A binding site made mostly of loops poses a mixed chemical problem. The one studied here, on a DUF7302 family protein from Alcaligenaceae, presented aromatic and aliphatic side chains, exposed backbone and charges of both signs, all to be accommodated by one antibody Fv. All structures and binding effects described here were computed, and none was measured in the laboratory.

Target sequence: MQIKTLWGFEDDSRKLGTDESRVRAGVTFTDVDPKYGHELISKGLAEEVKEAPKAAPKTTKPAAPTETK

Starting Fv: VH: QVQLKESGPGLVAPSQSLSITCTVSGFSLKDAIISWIRQPPGKGLEWLGVIDINGDTHYNSAFLSRLSISKDNSKSQVFLKMNSLQTDDTAIYYCVRLDKLALDVWGAGTTVTVSS VL: DVLMTQTPLSLPVSLGDQASISCRSSQSLLTGSGDNRLEWYLQKPGQSPQLLIYKGSNRFSGVPDRFSGSGSGTDFTLKINRVEAEDLGLYYCFQILDHIGTFGGGTKLEIK

Co-folded model of the target and the binder:
């Protein structure tokens, strides 16, 4: 899963794939283990970042409303 | 039991500096995020700034030039310093825990009066 | 900074009435995970503020079910279904989406 950190914290388990335990606020990490990612989210230290929808709705049956992103 | 307690000078002269100490108990400061908030008499809440688990700080832009937040995890203390006080800095000052993106535990506040 | 516009400034009610308080933000508070990063706080006379609602609509522990939050993105509402005397005080909406918090201007709930 993909997450964005909300606050600085120590990643003592090194599960974010960096060489240091110090994590800064506002950083996006990709390919995070879902169990660990949801743990950080439950603590309020990160939020999930959803990738843009693949096969955006604008290419098939239009509905009202149509999303632009 | 989770508690935060502010201790400040009470009365301060204009142009002087304010120093307030927040002492926390019932939780580990090294794992916590602490925000400072004030309330001028008869007015609303004003967010001042925050210090995160790593000690990184973020400030309300209106106070950025004169506000400093720091902490000492070993003493369970968070510090607020504000320079160049004016009479409109008179307020109740709160330290507050931010947990899971909510201000869940508030101190009782300490009143600071800025007067000649 | 995210501006938080709260209306009305004063809301006089009779006990048992429904009360409704509005909060608008200058930017969307809806996150990529689908959560709205909007909280509501109550400050009773002579007390520190206390958390009522988090993530736009979730009641905090111990908050009566007559309180409800609704809305999404930039427009949020706090409702009190049947106002009781202990509900009187100052209400604030709050956000801290990008490390910088802002409060709404406040709403005083008072008896007519």
């Amino acid at each position: 899963m993909q997450i964005k950190t909300l606050w600085g914290f120590e990643d003592d388990s090194r599960k974010l794939g960096t060489d240091e335990s110090r994590v800064r606020a506002g950083v996006t990490f990709t390919d995070v283990d879902p169990k660990y990612g949801h743990e950080l989210i439950s603590k309020g230290l990160a939020e999930e970042v959803k990738e843009a929808p693949k096969a955006a709705p604008k290419t098939t049956k239009p509905a009202a409303p149509t999303e632009t992103k | 039991q989770v508690q935060l307690k502010e201790s400040g000078p009470g009365l301060v002269a204009p142009s002087q500096s304010l120093s307030i100490t927040c002492t926390v108990s019932g939780f580990s400061l090294k794992d916590a995020i602490i925000s400072w908030i004030r309330q001028p008499p008869g007015k609303g809440l004003e967010w001042l700034g925050v210090i995160d688990i790593n000690g990184d700080t973020h400030y309300n832009s209106a106070f950025l030039s004169r506000l400093s937040i720091s902490k000492d995890n070993s003493k369970s203390q968070v510090f607020l310093k504000m320079n160049s006080l004016q009479t409109d800095d008179t307020a109740i000052y709160y330290c507050v825990r931010l947990d899971k993106l909510a201000l869940d535990v508030w101190g009782a506040g300490t009143t600071v009066t800025v007067s000649s | 900074d995210v501006l938080m516009t709260q209306t009305p400034l004063s809301l006089p009610v009779s006990l048992g009435d429904q009360a409704s308080i509005s909060c608008r933000s200058s930017q969307s508070l809806l996150t990529g995970s689908g959560d709205n990063r909007l909280e509501w706080y109550l400050q009773k006379p002579g007390q520190s503020p206390q958390l009522l609602i988090y993530k736009g609509s979730n009641r905090f522990s111990g908050v009566p079910d007559r309180f409800s939050g609704s809305g999404s993105g930039t427009d949020f509402t706090l409702k009190i279904n049947r106002v009781e005397a202990e509900d009187l005080g100052l209400y604030y909406c709050f956000q801290i989406l990008d490390h910088i918090g802002t409060f709404g201007g406040g709403t005083k709930l008072e008896i007519k």

Residues were numbered sequentially along each chain, not by an antibody numbering scheme. Each mutant was made from, and compared with, the best design so far, termed the baseline.

## Mutant 1: heavy-chain D52->F

Heavy-chain D52, in CDR-H2, lay against target W7 and G8 and hydrogen-bonded to the G8 backbone. D52->F was predicted to be a large loss for binding. No reliable pose emerged, probably because phenylalanine could neither make that bond nor fit the same space.

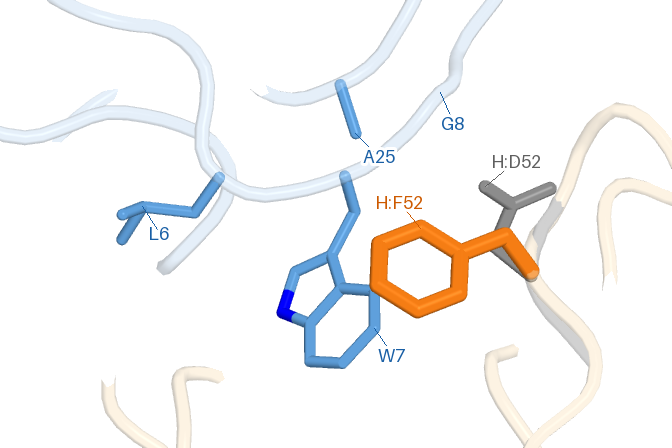
Heavy-chain D52->F, overlaid on the baseline pose near target W7 and G8, with the old side chain gray, the new one orange and target residues blue. In every panel, a dashed line is a polar contact in that particular model; the text counts only contacts that most of the models share.

## Mutant 2: heavy-chain I53->L

Heavy-chain I53, in CDR-H2, contacted target F9. With I53->L, the binder was expected to grip about as tightly as the baseline. Leucine kept F9 and reached target L45, while heavy-chain K100 lost target K43. The two similarly sized hydrophobes appeared interchangeable, and I53 was retained.

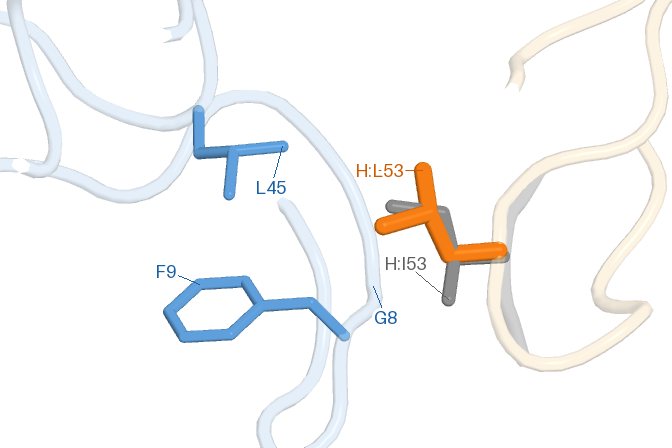
Heavy-chain I53->L beside target F9 and L45.

## Mutant 3: light-chain S33->R

Light-chain S33, in CDR-L1, grazed target E48. S33->R was evaluated for its effect on binding, and the prediction was unfavorable. The mutant could not be placed with confidence. Despite the nearby acid, arginine may have been too bulky for this position.

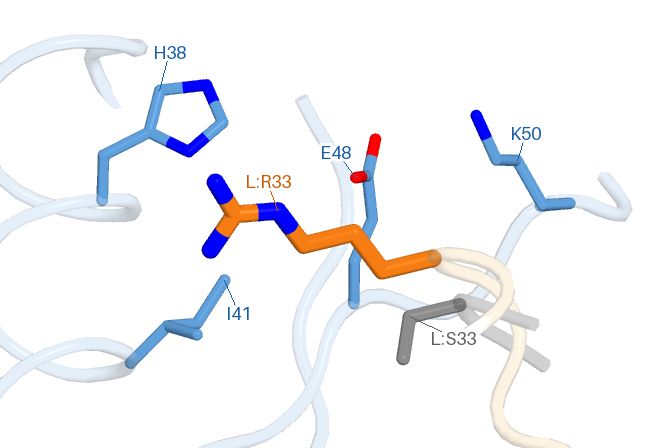
Light-chain S33->R near target I41, E48 and K50.

## Mutant 4: heavy-chain N54->I

Heavy-chain N54, in CDR-H2, touched target G8, F9 and R22 and hydrogen-bonded to the backbone of F9 and V23. N54->I was a large predicted improvement and became the baseline. Isoleucine gave up the hydrogen bonds but kept the packing and extended it to target E10 and R24. Covering F9 and the nonpolar stems of these charged side chains apparently outweighed the lost bonds.

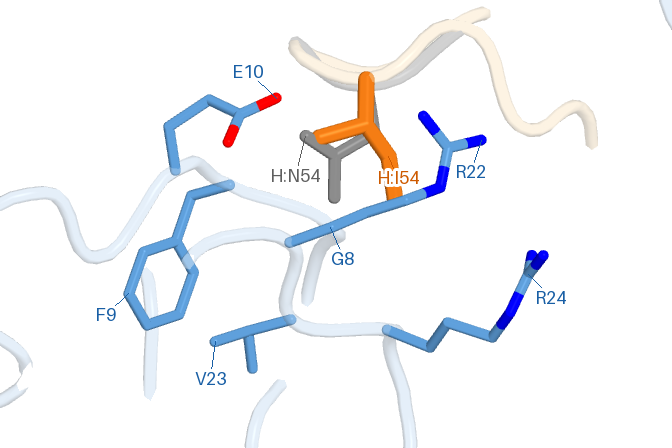
Heavy-chain N54->I among target F9, E10, R22, V23 and R24.

## Mutant 5: heavy-chain H58->Y

Heavy-chain H58, in CDR-H2, made only marginal contact with target W7 and A25. H58->Y improved predicted binding and was carried forward. Tyrosine settled against W7, although light-chain H99 lost its contact with A25. The larger ring plausibly buried more of the tryptophan.

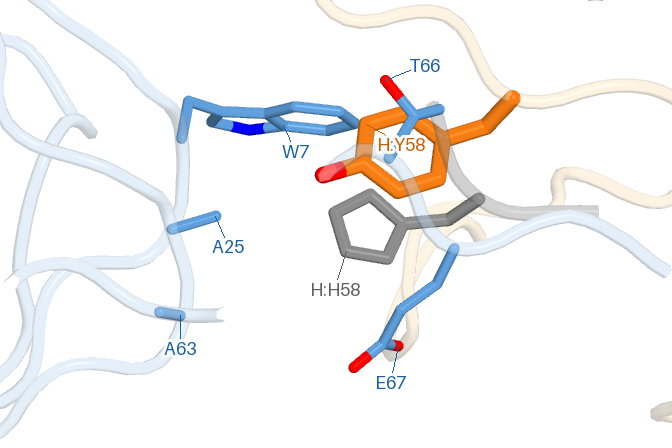
Heavy-chain H58->Y beside target W7 and A25.

## Mutant 6: heavy-chain I53->V

In this baseline, heavy-chain I53 contacted both target F9 and L45. I53->V was computed to be a large loss for binding. Valine, one carbon shorter, kept only F9, suggesting that the side chain needed enough reach to span both hydrophobic residues.

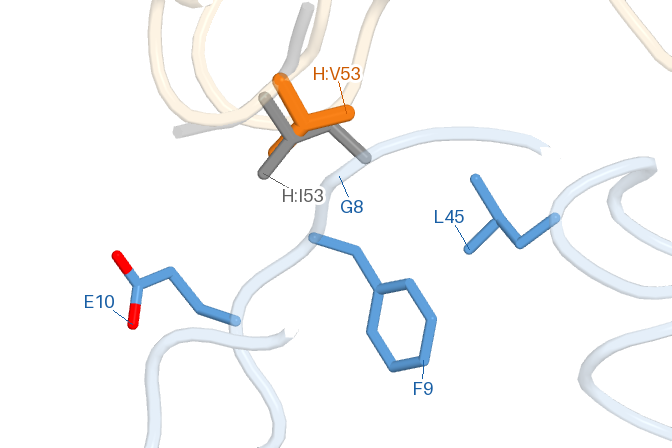
Heavy-chain I53->V near target F9 and L45.

## Mutant 7: heavy-chain I54->N

Heavy-chain I54 rested on target G8, F9, E10, R22 and R24. Once I54->N was made, the modelled grip was far looser than the baseline's. Asparagine regained a hydrogen bond to the target V23 backbone but lost E10 and R24. This mirrored mutant 4 and supported the value of nonpolar coverage here.

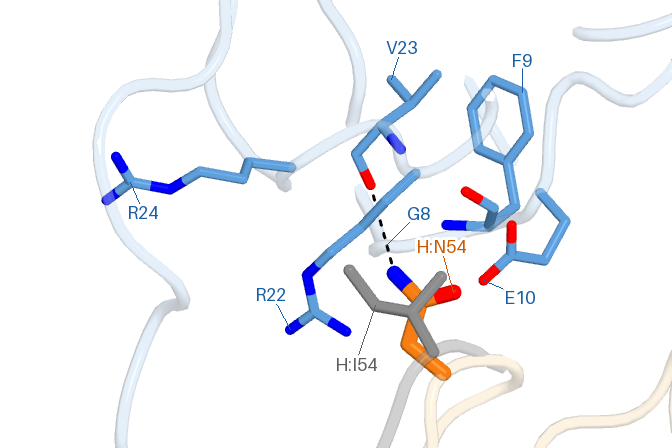
Heavy-chain I54->N among target F9, E10, R22, V23 and R24.

## Mutant 8: heavy-chain I53->V, D56->A, L98->A and L101->T

In heavy-chain CDR-H2, I53 touched target F9 and L45, and D56 formed a salt bridge with target R24. In CDR-H3, L98 met target W7, and L101 met target L6 and G44. The predicted effect of the four changes was strongly unfavorable. No dependable pose was found. Three hydrophobic side chains had shrunk at once, but their shares could not be separated, and I53->V had been costly by itself.

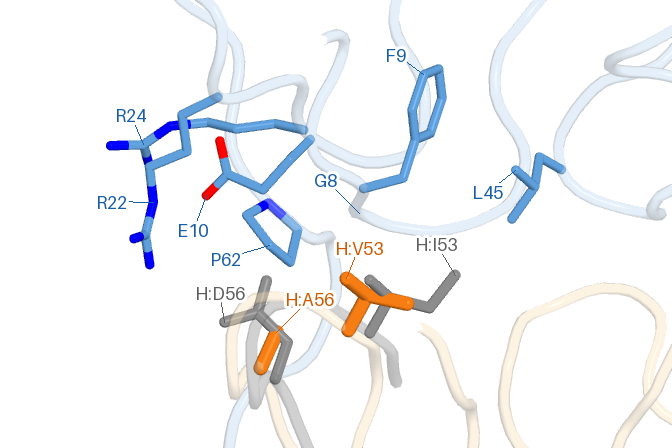
Heavy-chain I53->V and D56->A near target F9, R22, R24 and L45.

## Mutant 9: heavy-chain L98->D

Heavy-chain L98 sat against target W7. L98->D was a major setback for predicted binding. Aspartate only brushed W7, and the pose moved. Heavy-chain Y58 lost W7 and D52 lost its packing with target G8, while heavy-chain K100 traded target K43 for G44 and L45, and light-chain T31 reached target E47. A carboxylate was probably a poor partner for the largely nonpolar indole.

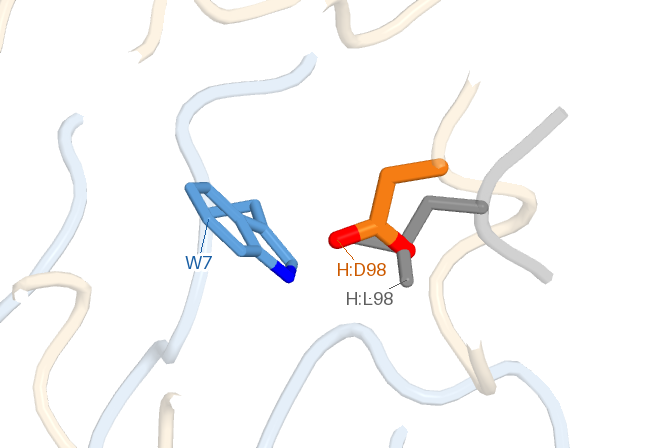
Heavy-chain L98->D beside target W7.

## Mutant 10: heavy-chain D56->K, Y59->I and L101->I, light-chain S33->T

Heavy-chain D56 paired with target R24, Y59 had no stable contact, and L101 touched target L6 and G44. Light-chain S33 skimmed target E48. Together, the changes sharply reduced predicted binding. Heavy-chain K56 and I59 held no lasting contact, I101 scarcely reached L6 and G44, and K100 gained target S42. Light-chain T33 still skimmed E48. Lysine near target arginines or looser packing at heavy-chain 101 could have been responsible, but neither was isolated.

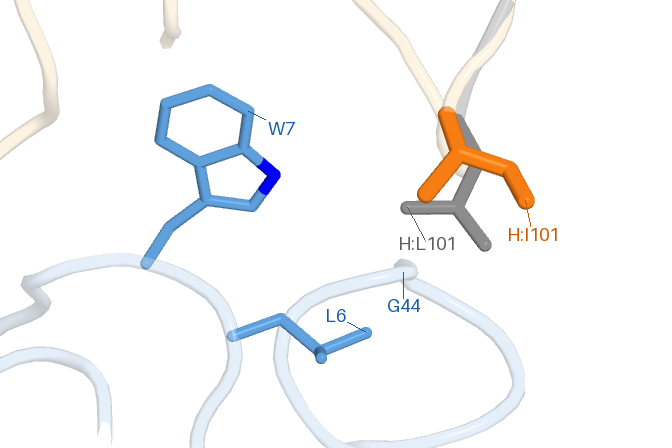
Heavy-chain L101->I near target L6, W7 and G44.

## Mutant 11: heavy-chain I53->Y, T57->A and L101->M, light-chain S33->N

Heavy-chain I53 spanned target F9 and L45, T57 had no persistent contact, and L101 met target L6 and G44. Light-chain S33 lay just within reach of target E48. The combination was a large predicted loss. Heavy-chain Y53 added target W7 and G8, M101 switched to W7, A57 remained unengaged, and light-chain N33 met target I41. The binder shifted, with heavy-chain I54 losing target R24 and K100 losing target K43. Bulkier side chains may have displaced it, though no single change could be blamed.

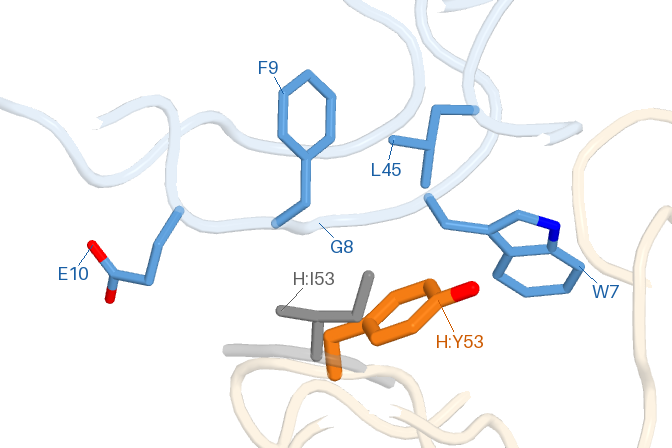
Heavy-chain I53->Y among target W7, G8, F9 and L45.

## Mutant 12: light-chain R37->F

Light-chain R37, in CDR-L1, formed a salt bridge with target E47. With R37->F, the binder was expected to hold the target more loosely than the baseline. Phenylalanine made only glancing contact with target L6, which presumably did not repay the lost charge pair.

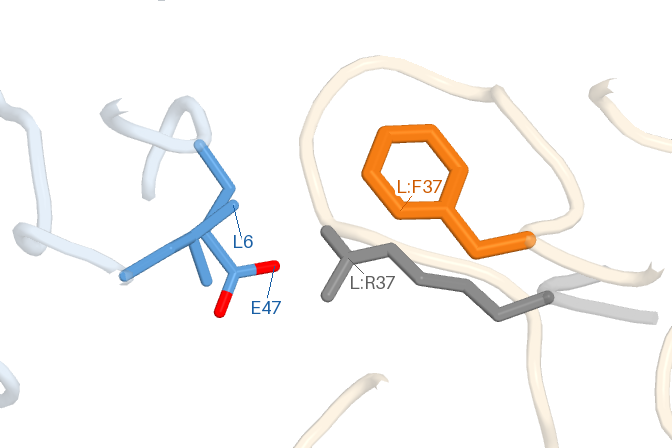
Light-chain R37->F near target L6 and E47.

## Mutant 13: heavy-chain V50->Y

Heavy-chain V50, in CDR-H2, abutted target W7. The computed verdict on V50->Y was strongly unfavorable. Tyrosine still touched W7, but the pose changed, suggesting that a ring crowded the space that valine had left for the tryptophan.

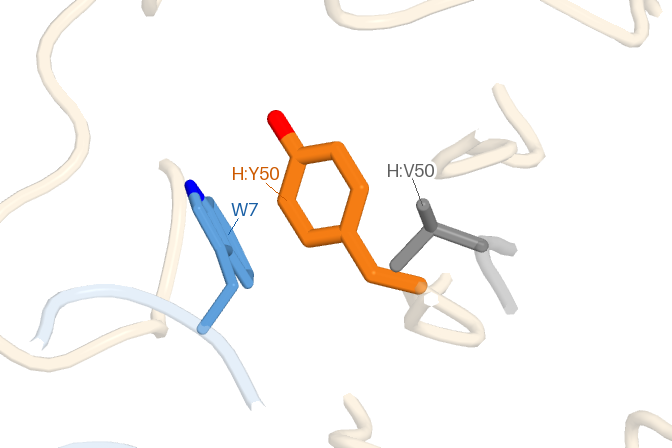
Heavy-chain V50->Y beside target W7.

## Mutant 14: heavy-chain D56->A

Heavy-chain D56 formed a salt bridge with target R24. Introduced alone, D56->A was predicted to be neutral and was not kept. Alanine lost the bridge and touched target E67. Either the bridge contributed little or the new contact offset it, so this change was unlikely to have driven the loss in mutant 8.

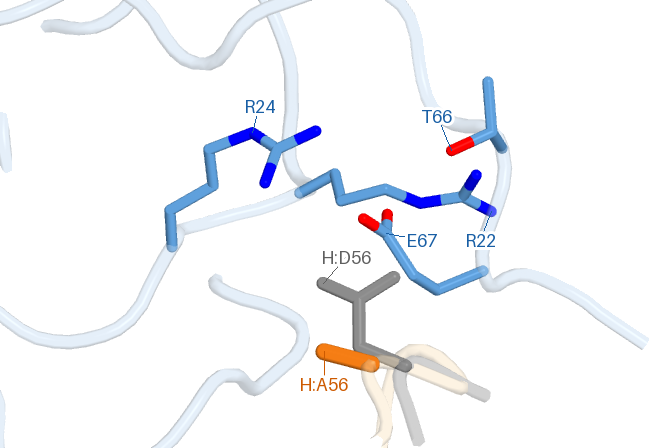
Heavy-chain D56->A near target R22, R24 and E67.

## Mutant 15: heavy-chain G55->A, light-chain G32->I, I96->L and D98->N

Light-chain I96, in CDR-L3, contacted target W7, whereas heavy-chain G55 and light-chain G32 and D98 had no consistent contact. The set improved predicted binding, and all four changes entered the baseline. Light-chain L96 kept W7 and I32 lightly touched target E48 and K50, while heavy-chain A55 and light-chain N98 stayed out of contact. These small differences did not explain the gain. Replacing two glycines may have stiffened the loops, but no change was tested alone.

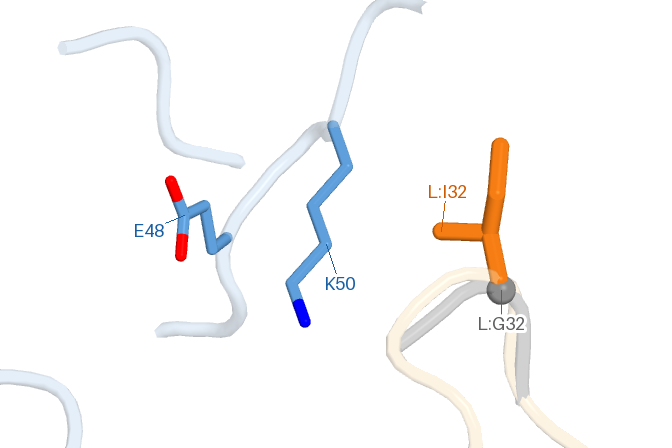
Light-chain G32->I near target E48 and K50.

## Mutant 16: heavy-chain I53->E

Heavy-chain I53 again bridged target F9 and L45. I53->E was a predicted loss for binding. Glutamate kept F9 but not L45, consistent with a preference for a hydrophobe that reached both. The contacts did not show why this loss was milder than that with valine.

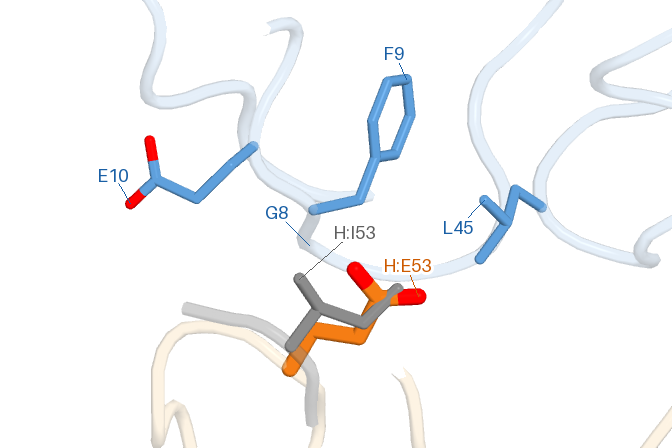
Heavy-chain I53->E near target F9, E10 and L45.

## What the predictions favored

The best design was mutant 15, carrying heavy-chain N54->I, G55->A and H58->Y and light-chain G32->I, I96->L and D98->N. Its interface was modelled with confidence, and its predicted binding was far better than that of the starting Fv.

Final Fv: VH: QVQLKESGPGLVAPSQSLSITCTVSGFSLKDAIISWIRQPPGKGLEWLGVIDIIADTYYNSAFLSRLSISKDNSKSQVFLKMNSLQTDDTAIYYCVRLDKLALDVWGAGTTVTVSS VL: DVLMTQTPLSLPVSLGDQASISCRSSQSLLTISGDNRLEWYLQKPGQSPQLLIYKGSNRFSGVPDRFSGSGSGTDFTLKINRVEAEDLGLYYCFQLLNHIGTFGGGTKLEIK

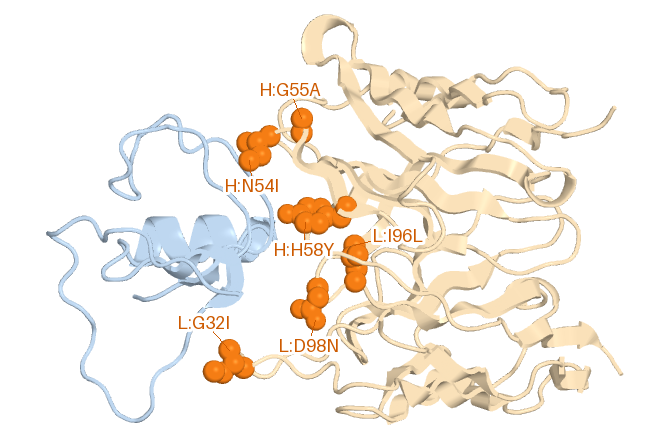
The final complex, with the target pale blue, the binder pale orange and side chains that differ from the start as orange spheres.

The interface centered on target W7, surrounded by heavy-chain I33, V50, D52, Y58, L98 and light-chain L96 and H99. On the heavy chain, the predictions favored a compact side chain at 50, tyrosine at 58 and leucine at 98. Beside target F9, they favored isoleucine or leucine at heavy-chain 53, reaching target L45, and isoleucine over asparagine at 54. Heavy-chain L101 covered target L6 and G44 but was never varied alone.

Polar contacts were of unequal value. Heavy-chain D52 and light-chain H99 bonded to the target backbone at G8 and L6, although only D52 was probed. Arginine was preferred to phenylalanine at light-chain 37, even though its salt bridge was not among the final contacts, whereas the charge of heavy-chain D56 appeared dispensable. The changes to avoid, on these predictions, were large rings at heavy-chain 50 and 52, acids at heavy-chain 53 and 98, a shorter side chain at heavy-chain 53, and arginine at light-chain 33.